# Designing an antibody Fv against an acyl carrier protein

A serine at the start of a helix, flanked by aspartate and leucine, is the landmark of this site on an acyl carrier protein from Nevskia. In such proteins, this serine normally carries the phosphopantetheine arm that holds acyl chains. Every structure and binding effect described here is computed, and none is measured.

Target sequence: MTETVRDTQAQIIESLRKLLKKPATLGPTTNIVKDLQLDSLAVMDFIMSLEDQFEIVIPLDRVAEVETLGDLALVVDELRGRK

Starting Fv: VH: EVQLQQSGAELVKPGASVKLSCTASGFTFTDSDMHWVKQRPEQGLEWIGRIIVGSGDTKYDPKFQGKATITADTSSNTAYLQLSSLTSEDTAVYYCARFFYDDYWGQGTTLTVSS VL: DIVLTQSQKFMSTSVGDRVSVTCKASQNIEKRLAWYQQKPGQSPKALIYSASRRHSGVPDRFTGSGSGTDFTLTISNVQSEDLAEYFCQQYHSEPFTFGGGTKLEIK

Modelled complex:
Amino acid sequence: MTETVRDTQAQIIESLRKLLKKPATLGPTTNIVKDLQLDSLAVMDFIMSLEDQFEIVIPLDRVAEVETLGDLALVVDELRGRK
Amino acid sequence: EVQLQQSGAELVKPGASVKLSCTASGFTFTDSDMHWVKQRPEQGLEWIGRIIVGSGDTKYDPKFQGKATITADTSSNTAYLQLSSLTSEDTAVYYCARFFYDDYWGQGTTLTVSS
Amino acid sequence: DIVLTQSQKFMSTSVGDRVSVTCKASQNIEKRLAWYQQKPGQSPKALIYSASRRHSGVPDRFTGSGSGTDFTLTISNVQSEDLAEYFCQQYHSEPFTFGGGTKLEIK
């Protein structure tokens, strides 16, 4: 339990790293749009890949709450727990 | 509450330039990307392009390269669409919008290009 | 550019009916399709993303289906406030493109 968010975050970071063409420093404070220059389309593509990976549905209003990878990890971990 | 307040209607002459504005509130403007869309009765909706506000990075539909310039001013939370060398084909309603997960559209600005 | 064709420009229906609006893409766009509603005198409003997922606050009488090239927006139990024009939009590749629209009239 205490490690579930860290595990989710690590998997999210690994998935994003595979998607990025350039090396990037990724951590919980990384802003998906601002720091990685991803437009909302690229963010949507990434979110959908996570839905497939974790077998969850991430509602768009929850995506709107996300600014950082840490925020995203919290949302994804919460949704995994509801399954 | 999210708001995208667009500037008022414009009546301009062919050959001129115009700069339309879209002022944002109710969200962190620097963490967003802002899109512009043109609407005409016969041609429907056309995506012009977008700006990633935080970095200033832009993308355009090739049809609007050289016609449209999208900028943003983070101090005033305002995105801009500049249209140059205006012709009657530029007569339209122009929307600023957030797309996808934060979908929200401004009220539209009517631009009329007439001699 | 990816062309989206909405073959029905106008449709007429009655309150309580079920109506389907179609959209055909010129190439495979997977499920990267959105549906918009535009009521007279108003800005567009997103209804559906990823072909079949409703935006928050959208009534469940609006359902999207399809993948690849053929997509459908179905409005069940049509209400008088559904008087609008409906557009599909693809976001598979830039430039993003829209269908020509389908105007729904309600008797």

Numbering runs sequentially along each chain. Binder residues are marked VH or VL, and each mutant is compared with the parent, the best design at that point.

The landmark is target Ser40, between Asp39 and Leu41. Nearby, the target presents hydrophobic Met44, Ile47, Met48, Leu60 and Val63, and acidic Asp45, Glu51 and Asp52.

## 1. VL His55→Phe

What does a more hydrophobic ring do at this CDR-L2 position?

Prediction: Affinity is expected to stay about the same. VL His55 only grazes target Leu60, whereas phenylalanine rests against it. Meanwhile, VH Arg50 loses its packing against target Asp39, and VH Tyr101 loses target Ala64, so gains and losses may cancel. The starting design remains the parent.

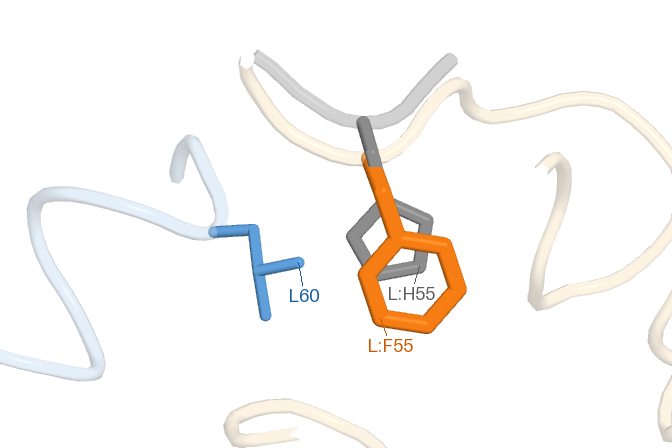
VL His55→Phe beside target Leu60, with the old side chain gray, the new one orange and target residues blue. These views use one predicted model apiece and draw its polar contacts as dashes; the text counts only contacts that most of the models share.

## 2. VL Arg53→Asp

What follows from reversing a charge in CDR-L2?

Prediction: Predicted affinity is far lower. VL Arg53 forms a salt bridge with target Glu51 in the parent, but the mutant cannot be placed reliably on the target. Aspartate probably turns that attraction into repulsion. The mutation is dropped.

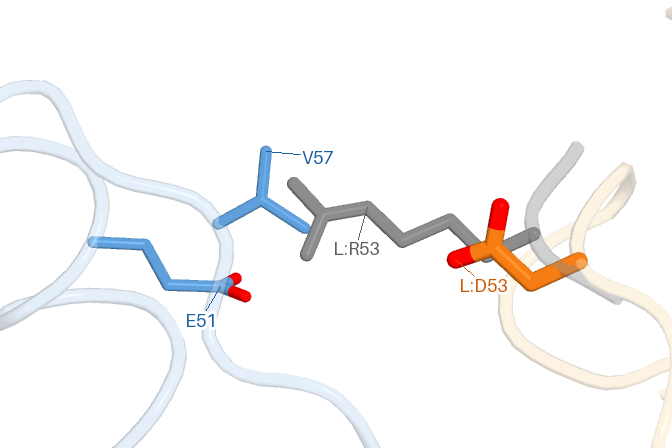
VL Arg53→Asp with target Glu51 and Val57.

## 3. VH Gly54→Arg + VL Phe96→Tyr

How do a long CDR-H2 side chain and an added CDR-L3 hydroxyl fare together?

Prediction: The pair is expected to reduce affinity. VH Gly54 has no stable contact, while arginine lies against target Lys34, another positive residue. VL Tyr96 meets target Leu41 just as phenylalanine does, and VH Asp33 now sits near target Asp39. Like charges may explain the loss, although neither mutation is isolated. The parent stays.

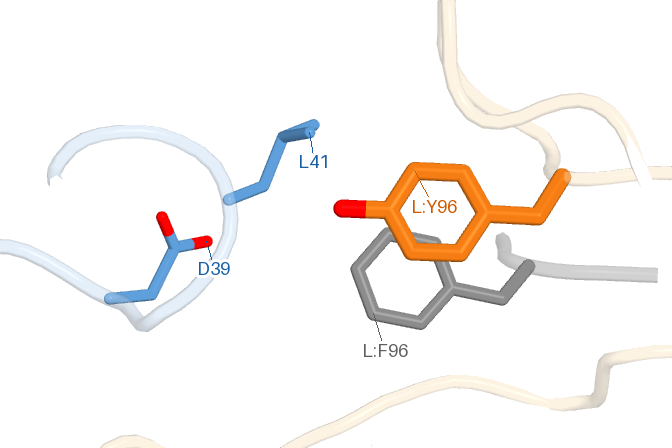
VL Phe96→Tyr with target Asp39 and Leu41.

## 4. VH Phe100→Gly + VL Phe96→Tyr

What if the same tyrosine accompanies the removal of a CDR-H3 ring?

Prediction: This combination is predicted to improve binding. VH Phe100 lies against target Ser40 and Met44, while glycine merely brushes these and Leu41. Neighboring VH Phe99 gains a backbone hydrogen bond to target Ser40 and packing against Leu41. VL Tyr96 keeps target Leu41 and now hydrogen-bonds to Asp39.

Removing bulk may let the loops settle around the serine, even though VH Tyr101 loses target Val43 and Ala64, and VH Asp33 again nears target Asp39. The mutations share the credit, and both enter the new parent.

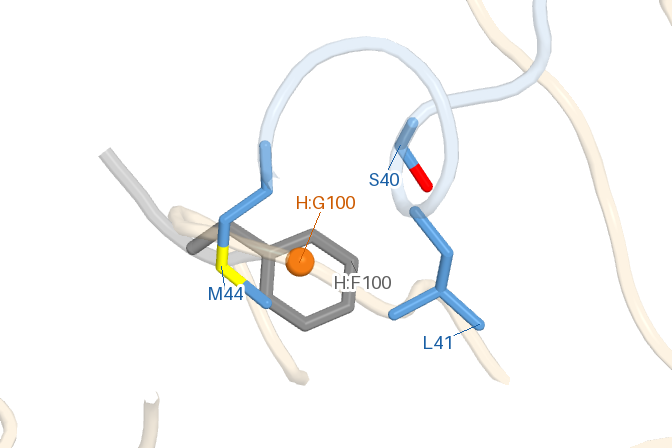
VH Phe100→Gly with target Ser40, Leu41 and Met44.

## 5. VL Glu94→Trp + VL Tyr96→Arg

What happens when CDR-L3 sheds an acid and gains a base?

Prediction: The mutant is a much poorer predicted binder. VL Glu94 sits near the like charge of target Asp39, and tryptophan finds no lasting partner. VL Arg96 replaces tyrosine's hydrogen bond to target Asp39 with a salt bridge, still touching Leu41. VH Tyr101 trades target Ile47 for Val43. The charges look more favorable, so these contacts do not explain the loss. Neither mutation is kept.

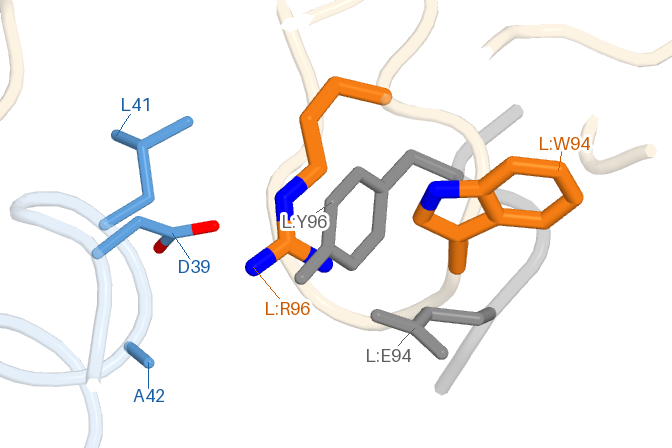
VL Glu94→Trp + VL Tyr96→Arg with target Asp39, Leu41 and Ala42.

## 6. VL His55→Phe

How does the mutation from mutant 1 behave in the current parent?

Prediction: Here it is expected to enhance affinity. VL His55 has no consistent contact in this parent, and phenylalanine lightly touches target Met44 and Leu60. Elsewhere, VH His35 gains target Asp39 as VH Ile52 loses it, VL Lys31 gains target Met48, and VL Tyr91 gains target Asp45.

With so little direct contact, the benefit may come from a small adjustment of the whole interface. A mutation's value evidently depends on its background. This mutant becomes the parent.

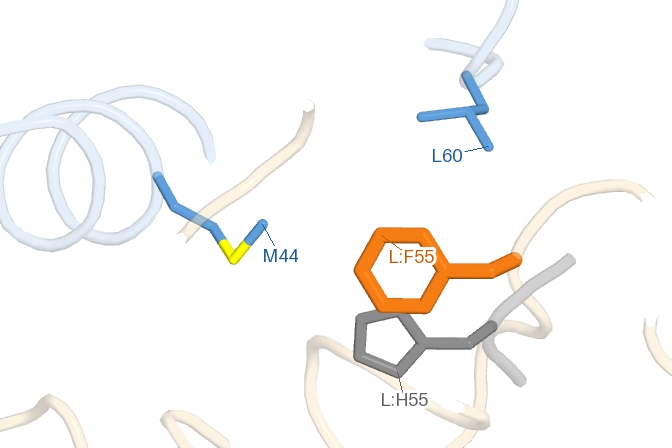
VL His55→Phe with target Met44 and Leu60.

## 7. VH Gly100→Pro

What is the effect of a rigid residue at this CDR-H3 position?

Prediction: Proline is predicted to impair binding severely. VH Gly100 skims target Ser40, Leu41 and Met44, while the mutant has no dependable binding mode. Since the larger phenylalanine docks in the starting design, size alone is an unlikely cause. Proline more probably restricts the backbone beside the hydrogen bond from VH Phe99. Glycine stays.

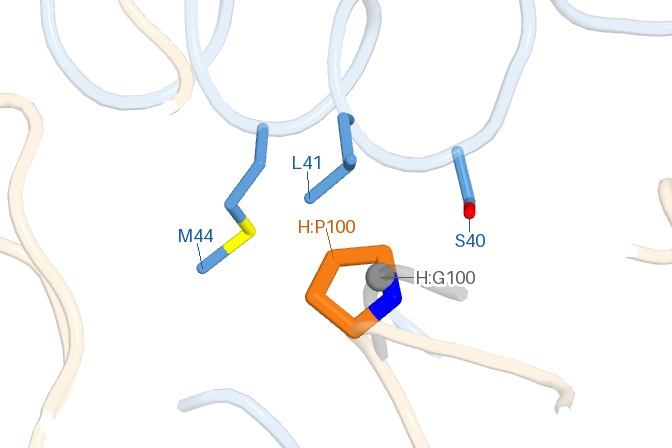
VH Gly100→Pro with target Ser40, Leu41 and Met44.

## 8. VL Arg32→Gln

What changes when this CDR-L1 residue is polar but neutral?

Prediction: Expected affinity falls sharply. VL Arg32 forms salt bridges with target Asp45 and Asp52, hydrogen-bonds to the Asp45 backbone, and lies along Asp45 and Met48. Glutamine holds none of these contacts. The binder shifts, with VL Tyr49 losing target Leu60 and VL Ser50 losing target Met48. Arginine's charge and reach appear to anchor this side, and it is retained.

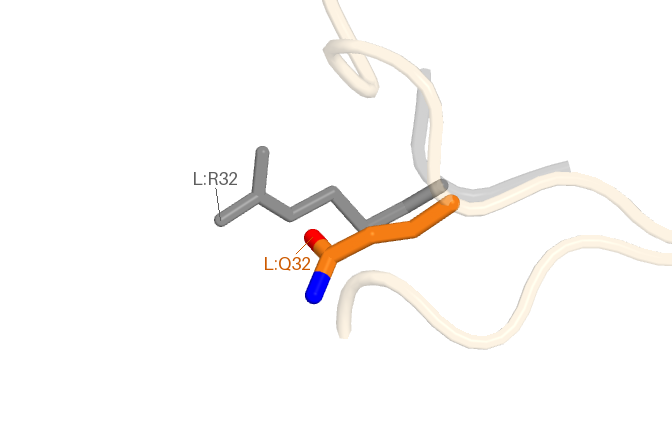
VL Arg32→Gln, with the old binder laid onto the new pose and no target residue close enough to draw.

## 9. VH Arg50→Gly

How does the design respond to deleting a CDR-H2 side chain?

Prediction: Predicted affinity hardly moves. VH Arg50 packs against target Asp39 and forms a salt bridge with it, and glycine does neither. That bridge seems dispensable, perhaps because VH His35 and VL Tyr96 also engage the aspartate. The parent is unchanged.

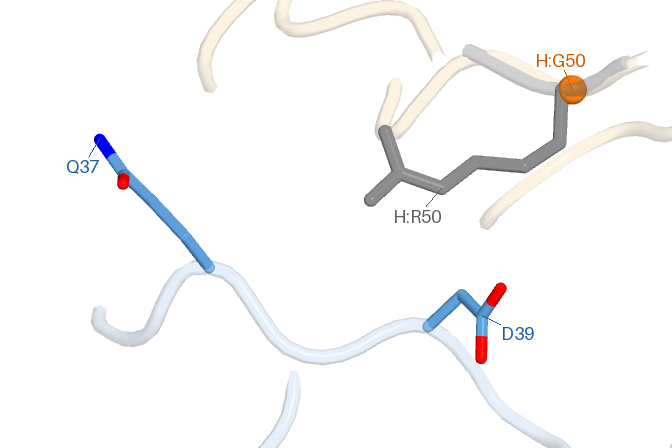
VH Arg50→Gly with target Gln37 and Asp39.

## 10. VL Tyr49→Thr

What does a smaller residue do at this framework position?

Prediction: The mutant is about as good a predicted binder as the parent. VL Tyr49 covers target Met44 and Leu60, while threonine reaches only Leu60. VH Tyr101 loses target Ile47 and Leu60, and VH Ile52 trades target Leu38 for Val33. VH Asp31 gains a salt bridge to target Lys34 but approaches Glu67. These changes may roughly balance, and tyrosine stays.

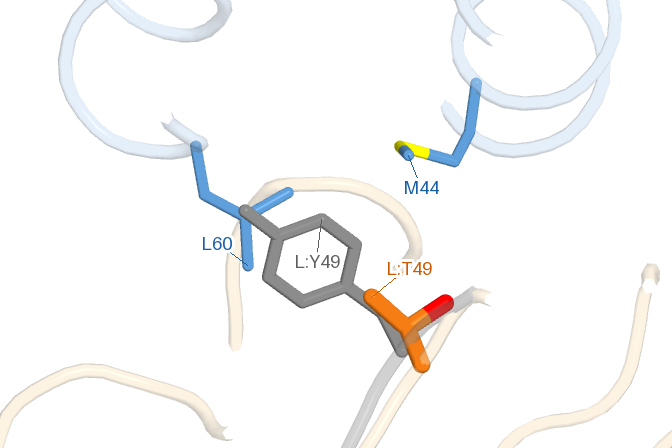
VL Tyr49→Thr with target Met44 and Leu60.

## 11. VH Asp33→His + VL Glu94→Arg

What comes of replacing acids in both CDR-H1 and CDR-L3?

Prediction: The pair is expected to reduce affinity greatly, and no trustworthy complex emerges. Both parent acids lie near target Asp39, but VH Asp33 also hydrogen-bonds to the side chain and backbone of target Ser40. Losing that grip may outweigh any relief of repulsion, though VL Arg94 could also contribute. Both mutations are discarded.

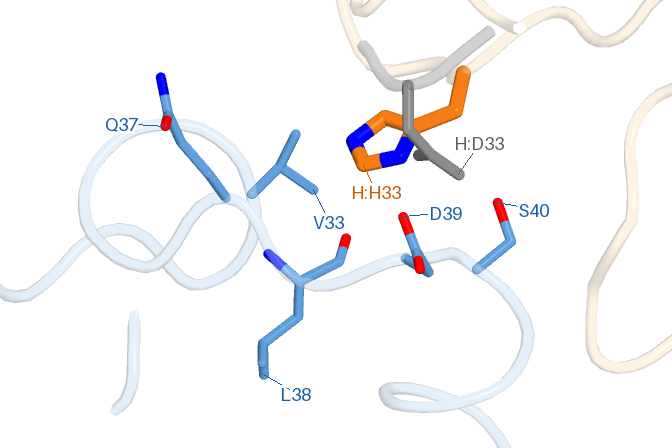
VH Asp33→His with target Gln37, Leu38, Asp39 and Ser40.

## 12. VL Arg32→Phe + VL Tyr96→Glu

How do a ring in CDR-L1 and an acid in CDR-L3 affect binding?

Prediction: Binding is predicted to be much weaker, with the mutant's placement uncertain. Phenylalanine cannot reproduce the salt bridges from VL Arg32 to target Asp45 and Asp52. Glutamate would put negative charge where VL Tyr96 hydrogen-bonds to target Asp39 and covers Leu41. Mutant 8 suggests that losing the arginine could be enough. The parent stands.

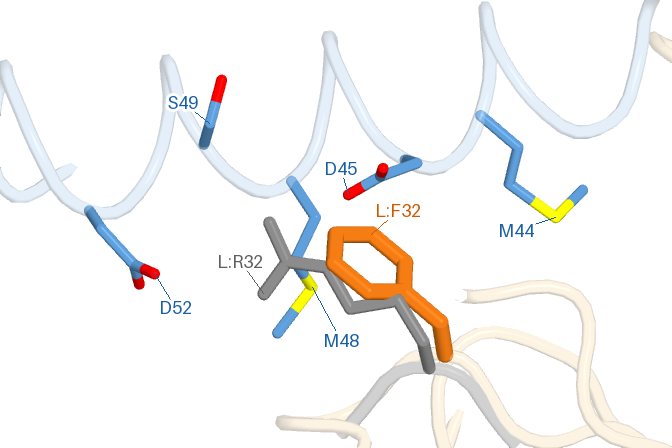
VL Arg32→Phe, laid onto the parent's pose, with target Asp45, Met48 and Asp52.

## 13. VH Thr30→Ser

Does removing a methyl group in CDR-H1 matter?

Prediction: No real change in affinity is expected. Neither threonine nor serine keeps in contact with the target, so the methyl group probably has little to contribute. The mutation is not carried forward.

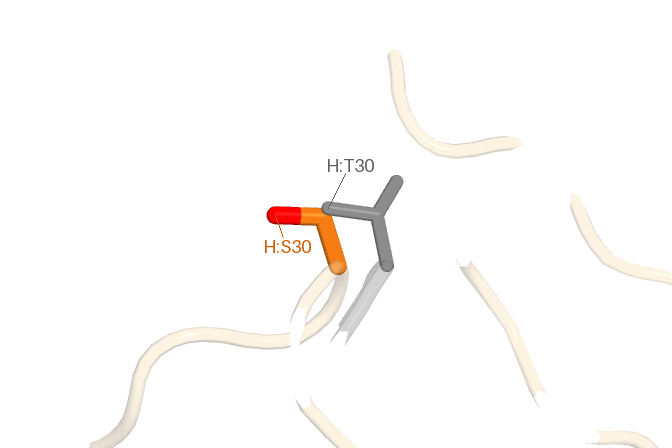
VH Thr30→Ser, with no target residue near enough to show.

## 14. VH Tyr101→Phe + VL Arg53→Leu

What results from making CDR-H3 and CDR-L2 more hydrophobic?

Prediction: Predicted affinity is lower. VH Phe101 keeps tyrosine's contacts with target Met44, Ile47, Leu60 and Val63, and adds Met48. VL Leu53 only grazes target Glu51, giving up the salt bridge. VL Lys31 and VL Arg32 also lose target Met48, and the latter loses its hydrogen bond to the target Asp45 backbone. The missing bridge is a plausible cause, consistent with mutant 2, but it is not isolated here. Neither mutation is adopted.

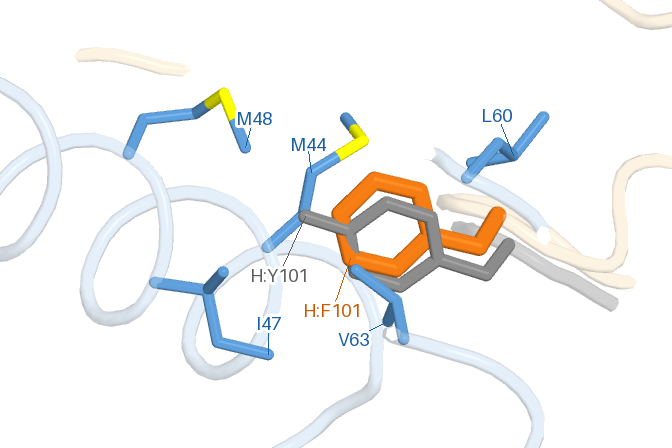
VH Tyr101→Phe with target Met44, Ile47, Met48, Leu60 and Val63.

## 15. VH Ser32→Arg + VL Tyr96→Phe

What if CDR-H1 gains an arginine while CDR-L3 returns to phenylalanine?

Prediction: This is a far poorer predicted binder. VH Ser32 brushes target Val33, whereas arginine finds no steady partner. VL Phe96 retains target Leu41 but loses Asp39, as does VH His35. VH Tyr101 moves from target Met44 and Ile47 to Val43 and Ala64. The lost hydroxyl, the added bulk or both may unsettle the fit. The parent is kept.

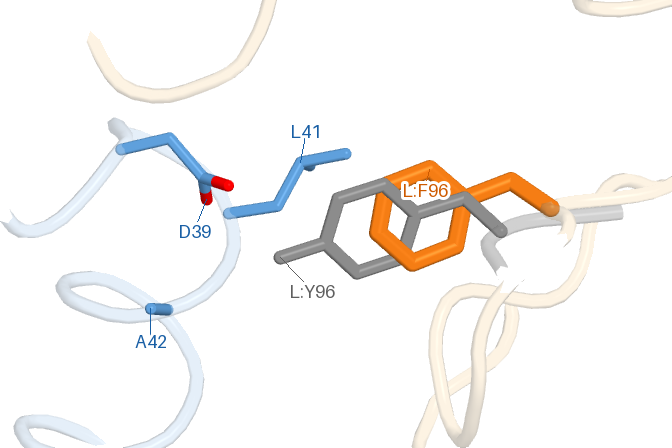
VL Tyr96→Phe with target Asp39, Leu41 and Ala42.

## 16. VH Asp33→Val + VL Tyr96→Leu

How do aliphatic side chains fare at these CDR-H1 and CDR-L3 positions?

Prediction: Together they are predicted to impair binding heavily, leaving no credible docked structure. Valine cannot supply the hydrogen bonds from VH Asp33 to target Ser40, nor leucine the one from VL Tyr96 to target Asp39. These polar groups probably need polar partners, although the two effects cannot be separated. Both mutations are dropped.

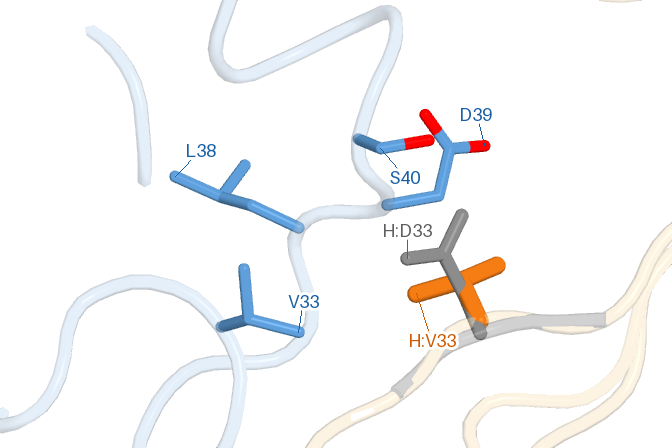
VH Asp33→Val, laid onto the parent's pose, with target Leu38, Asp39 and Ser40.

## What this target wants from a binder

The best design is mutant 6, carrying VH Phe100→Gly + VL His55→Phe + VL Phe96→Tyr. Its predicted affinity is far higher than that of the starting design, and its modelled interface is moderately confident.

Final Fv: VH: EVQLQQSGAELVKPGASVKLSCTASGFTFTDSDMHWVKQRPEQGLEWIGRIIVGSGDTKYDPKFQGKATITADTSSNTAYLQLSSLTSEDTAVYYCARFGYDDYWGQGTTLTVSS VL: DIVLTQSQKFMSTSVGDRVSVTCKASQNIEKRLAWYQQKPGQSPKALIYSASRRFSGVPDRFTGSGSGTDFTLTISNVQSEDLAEYFCQQYHSEPYTFGGGTKLEIK

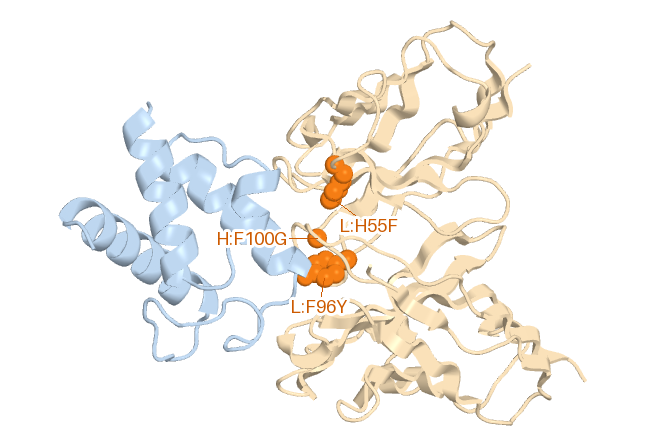
The final complex, with the target pale blue, the binder pale orange and side chains that differ from the start as orange spheres.

The predictions favor long, positive side chains facing the target's acidic patch: VL Arg32 for Asp45 and Asp52, and VL Arg53 for Glu51. Single mutations support both positions.

Around target Asp39, Ser40 and Leu41, they favor hydrogen bonds from VH Asp33, VL Tyr96 and the VH Phe99 backbone, with flexible VH Gly100 alongside. This evidence comes mostly from paired mutations. The hydrophobic surface around target Met44 and Leu60 suits aromatic rings, with VH Tyr101 covering it and VL Phe55 at its edge. VH Thr30, VH Arg50 and VL Tyr49 each tolerate the smaller residue tried.

The predictions argue against neutralizing VL Arg32, making VL Arg53 acidic, putting proline at VH position 100, or stripping the hydrogen-bond partners from target Asp39 and Ser40 together. They also caution against designing by charge alone, since adding positive residues near target Asp39 brings no predicted gain in the combinations tried.